The target is the archaeal large ribosomal subunit protein uL29.

Target sequence: MAILRNKEIRSMNKDQLITKMADLNRELIKYRSQIAMGTLPENPGRIKLIKKTIAKIKTSMNNQQEEVKKSNA

Starting nanobody, numbered sequentially along the chain: QVQLQESGGGLVQPGGSLRLSCAASGDVSSILVMGWYRQSPGKQRELVATIDNDGFRYHVYSVKGRFTISRENAKNAWYLQMNSLKPEDTGVYYCHAILLNSSRSWGQGTQVTVSS

Here is the predicted structure of the unmutated complex.
Amino acid sequence: MAILRNKEIRSMNKDQLITKMADLNRELIKYRSQIAMGTLPENPGRIKLIKKTIAKIKTSMNNQQEEVKKSNA
Amino acid sequence: QVQLQESGGGLVQPGGSLRLSCAASGDVSSILVMGWYRQSPGKQRELVATIDNDGFRYHVYSVKGRFTISRENAKNAWYLQMNSLKPEDTGVYYCHAILLNSSRSWGQGTQVTVSS
Repeated sequence: MAILRNKEIRSMNKDQLITKMADLNRELIKYRSQIAMGTLPENPGRIKLIKKTIAKIKTSMNNQQEEVKKSNA
Repeated sequence: QVQLQESGGGLVQPGGSLRLSCAASGDVSSILVMGWYRQSPGKQRELVATIDNDGFRYHVYSVKGRFTISRENAKNAWYLQMNSLKPEDTGVYYCHAILLNSSRSWGQGTQVTVSS
């Protein structure tokens, strides 16, 4: 199950994307701390999904098409 | 808690350059994202640029190619290099941090004025 769909990412402004990315990184830091202490993460599939979602957000933010997309209604 | 202090603002002619600095103190290890915002008179505070702990940088379209955010880890300092300044870049520039506990910290701001 995707954390964010591509459609949702495209509809978010840059402040929302930065904030969401920070929230996802905070969750990822929690999982990394659990692994470092030798504890198995409660949901290892979610770690992969978080990393994938962060990558999607970064790709969207690097895309200079944002000024073109703001003309879509 | 994190305290942020900006410096480097001033008056510059169109086409000129300035370098803003942001010094962080307190629980600096709690910073997830650093950024610069600006506020022109009569307008809302707007995002200019961000850098995260992985070194991913984002610059808004209006400043891309002219402004560069960077980090100096040894000094707990962040910078905004502003080149090819325009009158529309005039405003108060704020350093901003998003922290691990989801709170946000702001500096007091530094004035940048681009005028003949």

All structures and effects described here are computed predictions, with no binding measurements behind them.

T50V+F56W is predicted to stabilize the complex with the target. Both CDR2 positions keep their partners: V50 rests against target I18, and W56 against target M21, K58 and M61. A fully nonpolar valine and a broader ring plausibly suit these greasy side chains, though the swaps cannot be credited separately here. This variant becomes the parent sequence, the best design so far and the basis for further swaps.

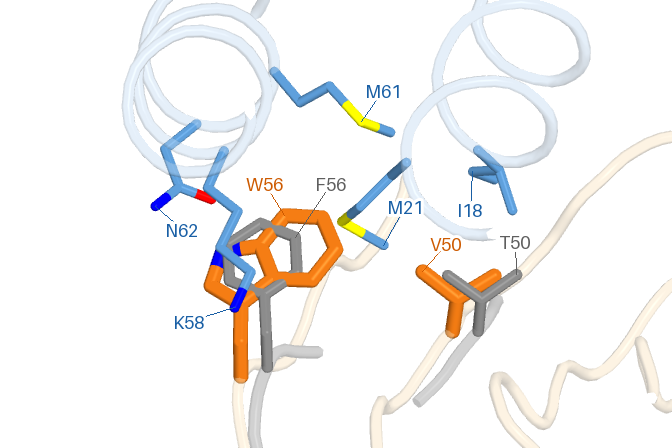
T50V+F56W beside target I18, M21, K58 and M61, with old side chains in gray, new ones in orange and target residues in blue. Each close-up shows one of several predicted models, with close polar atoms joined by dashes; only those that persist from model to model count as bonds in the text.

After Y58R+L100P, the binder likely binds far more loosely. In the parent sequence, Y58 lies against target K14, M61 and Q65 and hydrogen bonds to Q65, while L100 in CDR3 meets target I29 and makes a backbone hydrogen bond to target R26. The variant cannot be placed reliably. Arginine may be repelled by the target's lysines, and proline may distort the loop. Neither swap is kept.

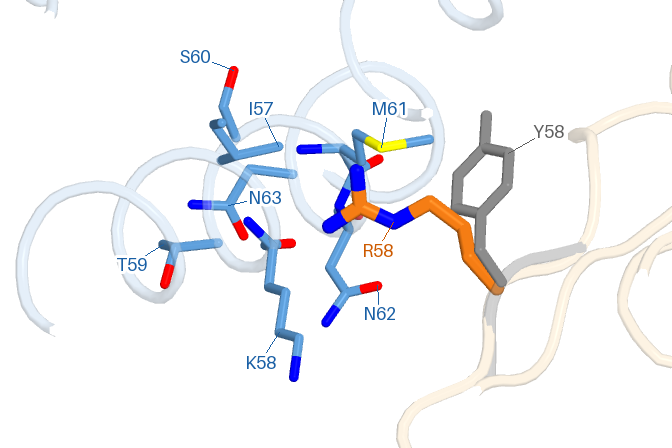
Y58R laid onto the parent pose, near target K58, M61 and N62.

For Y58A+L100Q, the computed binding verdict is unfavorable. A58 only grazes target M61 and N62, giving up the tyrosine's contacts with target K14 and Q65. Q100 still reaches target I29 but lacks the backbone bond to target R26. Either loss could account for the decline, and the parent sequence stands.

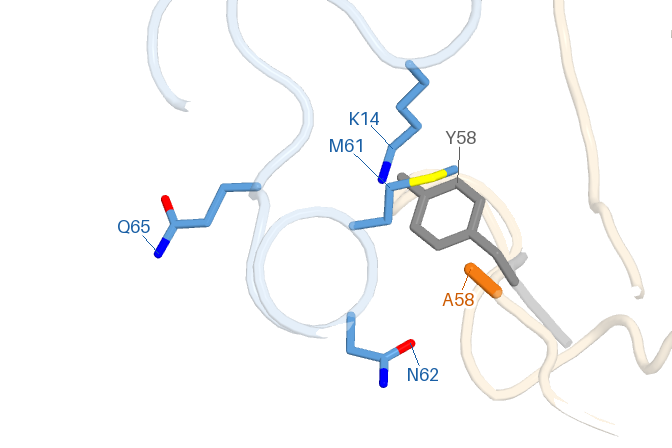
Y58A with target K14, M61, N62 and Q65.

The modelled grip of the W56M+L99D variant on the target loosens sharply. No dependable binding position emerges to replace the one in which W56 covers target M21, K58 and M61 and the L99 backbone bonds to target R26. Flexible methionine may be a poor substitute for a flat ring, and aspartate may unsettle CDR3. Both swaps are dropped.

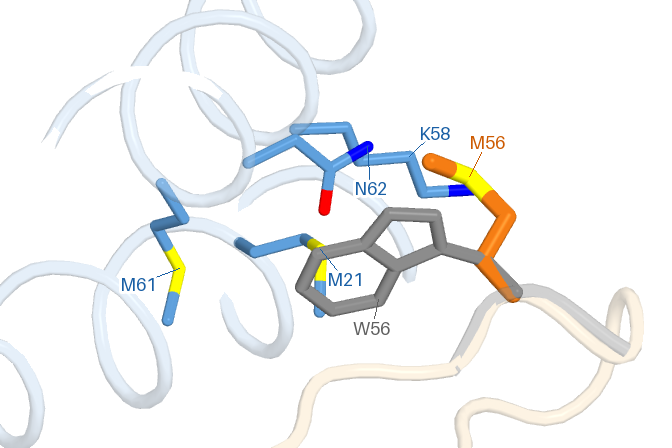
W56M laid onto the parent pose, beside target M21, K58, M61 and N62.

The predicted effect of V50R+D54P on binding is strongly unfavorable. Arginine puts a long, charged side chain where valine meets target I18, and proline removes the carboxylate that forms a salt bridge with target K58. The variant's position on the target is uncertain, so these explanations rest on chemistry alone. The parent sequence is retained.

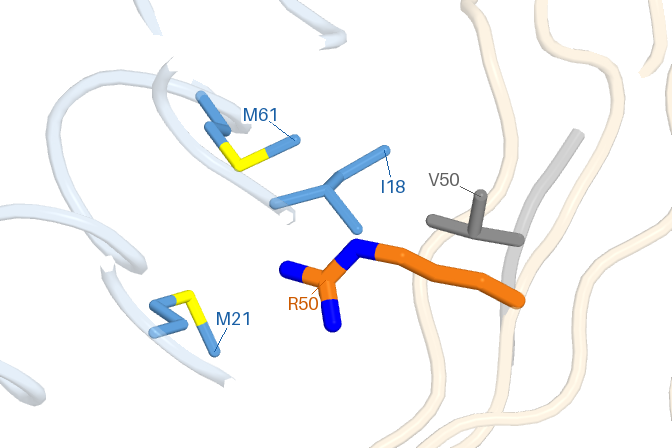
V50R with target I18, M21 and M61.

Swapping in V33N+D52I is expected to make the nanobody a stronger binder of the target. N33 in CDR1 touches target I18 and A22 only lightly, much as valine did. I52 trades a salt bridge with target K58 for glancing contact with target M21, N25 and K58, and neighboring binder N53 gains a hydrogen bond to target N25. The D52 bridge may be expendable because binder D54 also pairs with that lysine. This variant becomes the parent sequence.

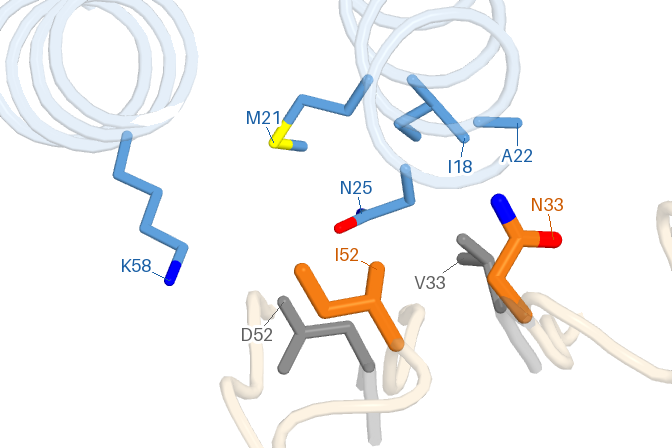
V33N+D52I with target I18, M21, A22, N25 and K58.

V50T+N101D leaves the predicted stability of the complex about unchanged. Threonine, similar in shape to valine, still sits against target I18, and D101 brushes target R26 where asparagine had no steady partner. The bond from binder N53 to target N25 disappears without an evident net cost. The result hints that tryptophan supplied most of the earlier T50V+F56W gain. The parent sequence stays.

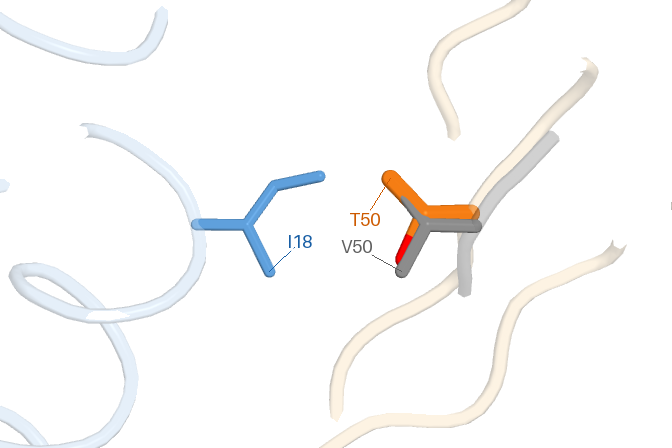
V50T beside target I18.

After L32Y+Y58I, the binder likely binds much more loosely. L32 in CDR1 lies against target A22 and R26, whereas the bulkier tyrosine leaves R26 and lies on M21, A22 and N25. I58 keeps target M61 and Q65 but exchanges K14 for N62. Elsewhere, binder I98 moves from target A22 to I18, binder S102 gains a hydrogen bond to target D23, and binder N53 loses its bond. The binder appears to shift into a poorer fit, and the variant is set aside.

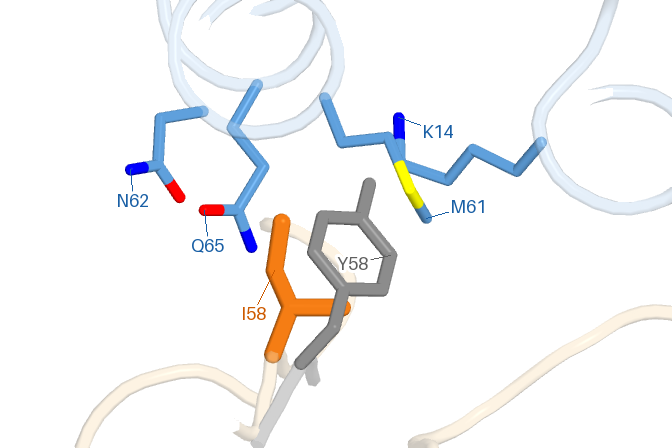
Y58I with target K14, M61, N62 and Q65.

The modelled verdict on binding for W56F+N101D is unfavorable. F56 meets the same target M21, K58 and M61 as tryptophan, and D101 again skims target R26. Binder L47 loses contact with target K14, and the binder N53 bond is absent. Since N101D was tolerated alongside V50T, the smaller ring at 56 is the likelier cause. Neither swap is carried forward.

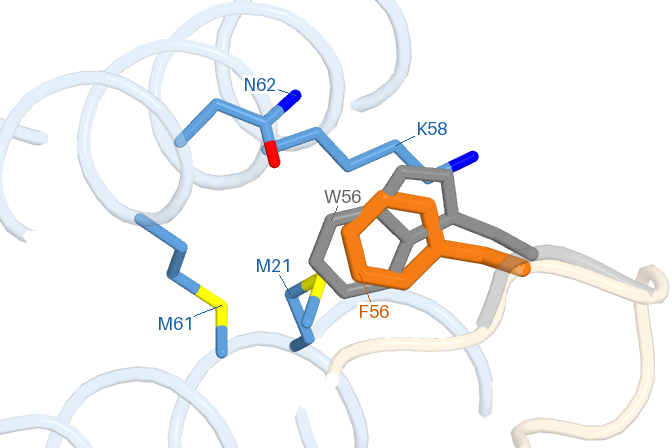
W56F with target M21, K58, M61 and N62.

With H59W+L100M, the predicted grip on the target loosens. W59 preserves the histidine's backbone hydrogen bond to target Q65, so the larger side chain adds no new interaction. M100 lies against target R26 and I29 but lacks leucine's backbone bond to R26. That missing bond is a possible cause, and the parent sequence is kept.

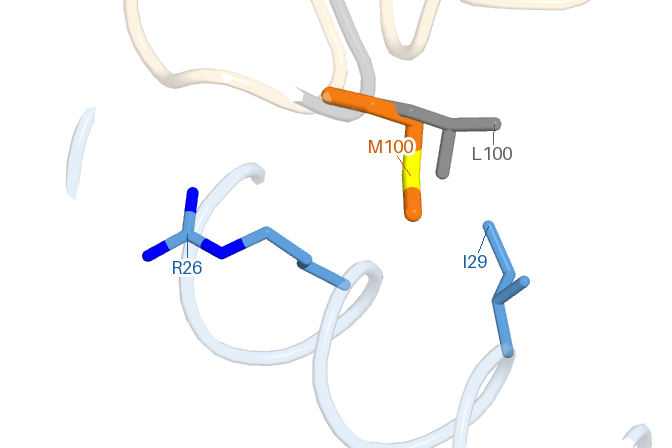
L100M with target R26 and I29.

The computed effect of H59N+L100D on binding is unfavorable. Binder position 59 again keeps its backbone bond to target Q65. D100 holds the backbone bond to target R26 but loses the nonpolar contact with target I29, and the binder N53 bond also goes. Of the residues tried at 100, only leucine is seen to combine the R26 bond with the I29 contact, which may explain the result. The parent sequence remains.

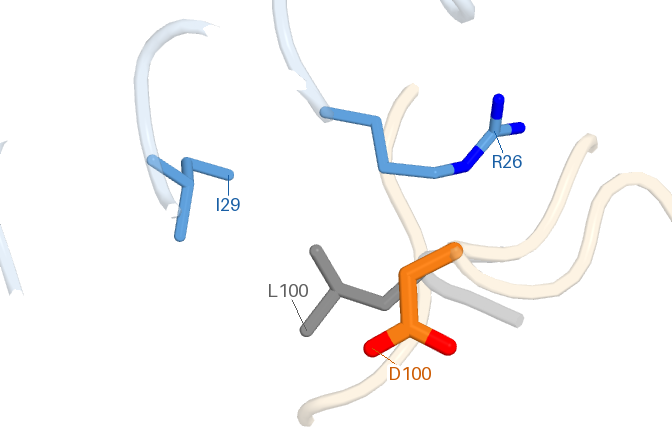
L100D with target R26 and I29.

Swapping in Y58D+S102I is predicted to give a far weaker binder. D58 hydrogen bonds to target Q65 but loses the ring's contact with target K14 and M61. I102 replaces serine's hydrogen bond to target R26 with packing against A22, D23 and R26, and the binder N53 bond is lost. A polar link seems unable to replace the aromatic surface at 58, although isoleucine beside charged residues may also be costly. The variant is discarded.

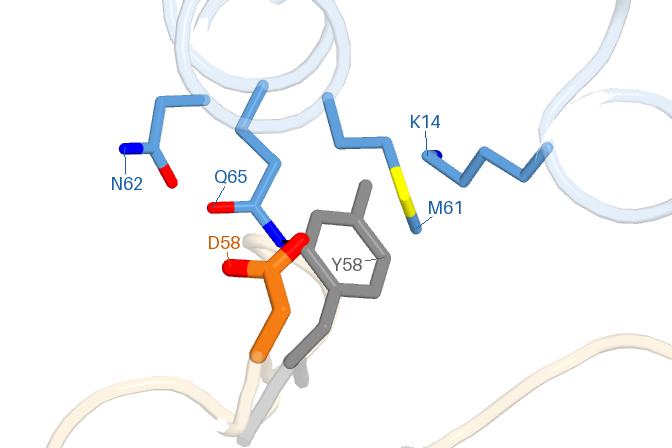
Y58D with target K14, M61, N62 and Q65.

W56S+L99Q greatly destabilizes the modelled complex. S56 touches and hydrogen bonds to target K58 but no longer covers M21 or M61, while Q99 retains the backbone bond to target R26. Binder Y58 and Y61 lose their packing on target Q65 and K69, respectively. A new hydrogen bond from binder N33 to the target I18 backbone and a salt bridge from binder R104 to target D15 do not compensate. Uncovering the methionines is the likely problem, and the swaps are not kept.

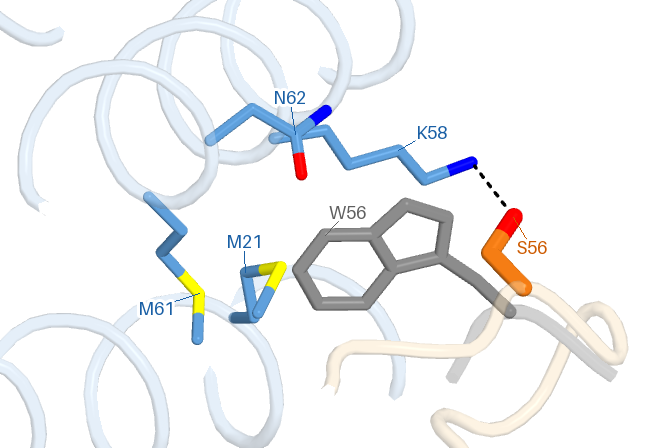
W56S with target M21, K58, M61 and N62.

After N33W+W56N, the binder likely binds far less tightly. Tryptophan may crowd the spot where N33 lightly touches target I18 and A22, while a small, polar residue at 56 takes away the ring that covers target M21, K58 and M61. No reliable arrangement of the complex is found to distinguish these possibilities. The parent sequence is unchanged.

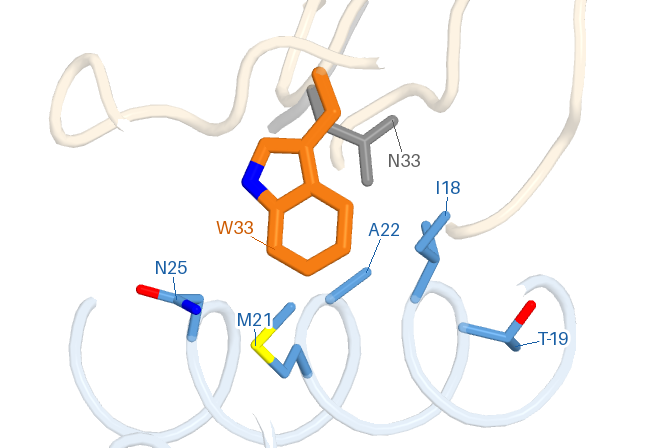
N33W with target I18, T19, M21, A22 and N25.

For L32V+S102D, the predicted binding verdict is strongly unfavorable. The shorter V32 keeps target A22 but no longer reaches R26. D102 turns serine's hydrogen bond to target R26 into a salt bridge, yet also brings its negative charge close to target D23. The binder N53 bond is lost as well. Repulsion and reduced packing may together outweigh the bridge, and both swaps are dropped.

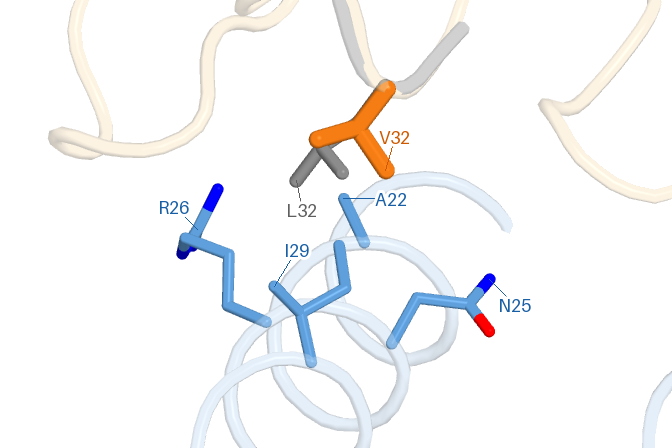
L32V with target A22, N25, R26 and I29.

The computed grip of the D54E+L99I variant on the target loosens. E54 still forms the salt bridge with target K58, and I99 still makes the backbone bond to target R26. Only the bond from binder N53 to target N25 is lost, as it was in the neutral V50T+N101D variant, so the contacts do not explain the decline. The parent sequence stands.

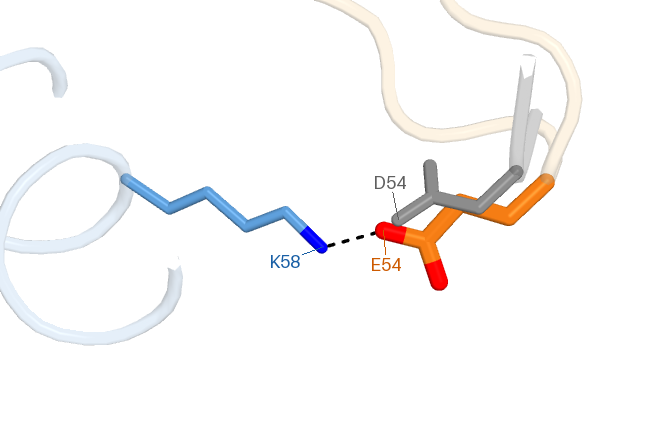
D54E beside target K58.

The predicted effect of N101Q+S103G on binding is favorable. Neither CDR3 position has a steady target partner before the swaps, and both only graze target R26 afterward. Such faint contacts do not account for the gain, though glycine might let the loop settle more comfortably. This variant becomes the parent sequence.

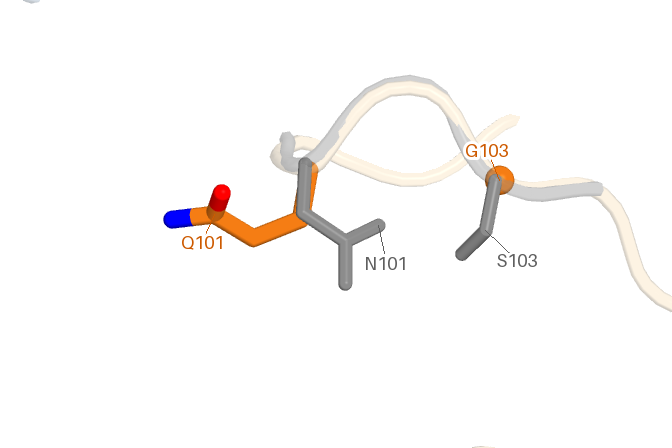
N101Q+S103G, with no target residue close enough to be drawn.

Swapping in L32D+S102G is expected to leave a weaker binder. D32 gives up leucine's packing on target A22 and R26 for a hydrogen bond to target N25. G102 just brushes target R26, as serine does in the current parent sequence. Binder I52, I98 and R104 gain contacts with target M21, I18 and D15, respectively, but binder W56 leaves target M21 and binder L99 loses its backbone bond to target R26. With little changing at 102, the loss of leucine is the likelier cause. The variant is not kept.

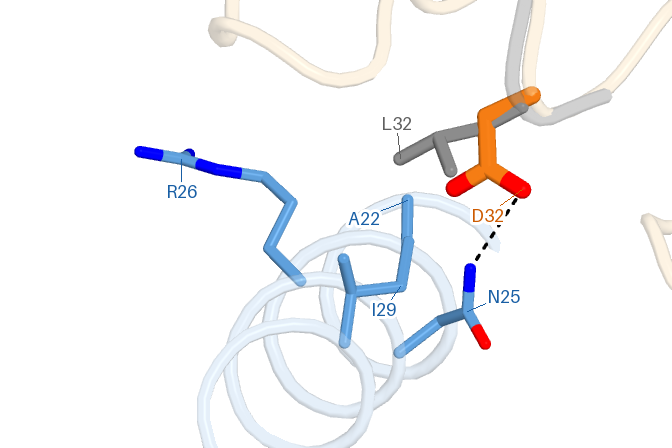
L32D with target A22, N25, R26 and I29.

The best design overall carries V33N+T50V+D52I+F56W+N101Q+S103G. It is predicted to bind far better than the starting nanobody, with moderate confidence in its modelled interface.

Final sequence: QVQLQESGGGLVQPGGSLRLSCAASGDVSSILNMGWYRQSPGKQRELVAVIINDGWRYHVYSVKGRFTISRENAKNAWYLQMNSLKPEDTGVYYCHAILLQSGRSWGQGTQVTVSS

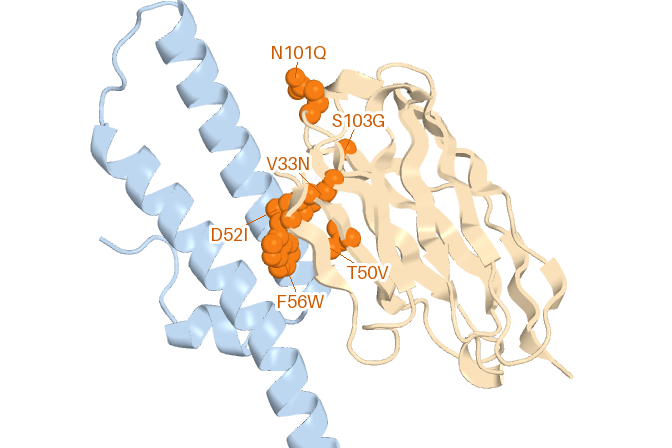
The whole final complex, with the target in pale blue, the binder in pale orange and side chains that differ from the start as orange spheres.

On this helical surface, the predictions favor aromatic coverage from CDR2: tryptophan at binder position 56 over target M21, K58 and M61, and tyrosine at 58 over target K14, M61 and Q65. They also favor leucine at binder 32 against target A22 and R26, and at 100 against target I29, with the backbones of 99 and 100 bonding to R26. Target I18 accepts a compact valine or threonine at binder 50. Aspartate at binder 54 pairs with target K58, while 52 can be nonpolar. The framework contributes through Y37 at target D15, L47 at K14 and I18, and Y61 at Q65 and K69. In CDR3, I98 meets target A22, R104 bonds to target T19, and Q101 with G103 is favored despite little direct contact.

Because every variant pairs two swaps, the cautions for single positions are inferences. The predictions argue against smaller or nonaromatic residues at binder 56 and 58, replacing the leucines at 32 and 100, tryptophan at 33, arginine at 50, proline at 54 or 100, and an acidic residue at 102 beside target D23. Above all, they disfavor giving up nonpolar packing in exchange for a new hydrogen bond or salt bridge.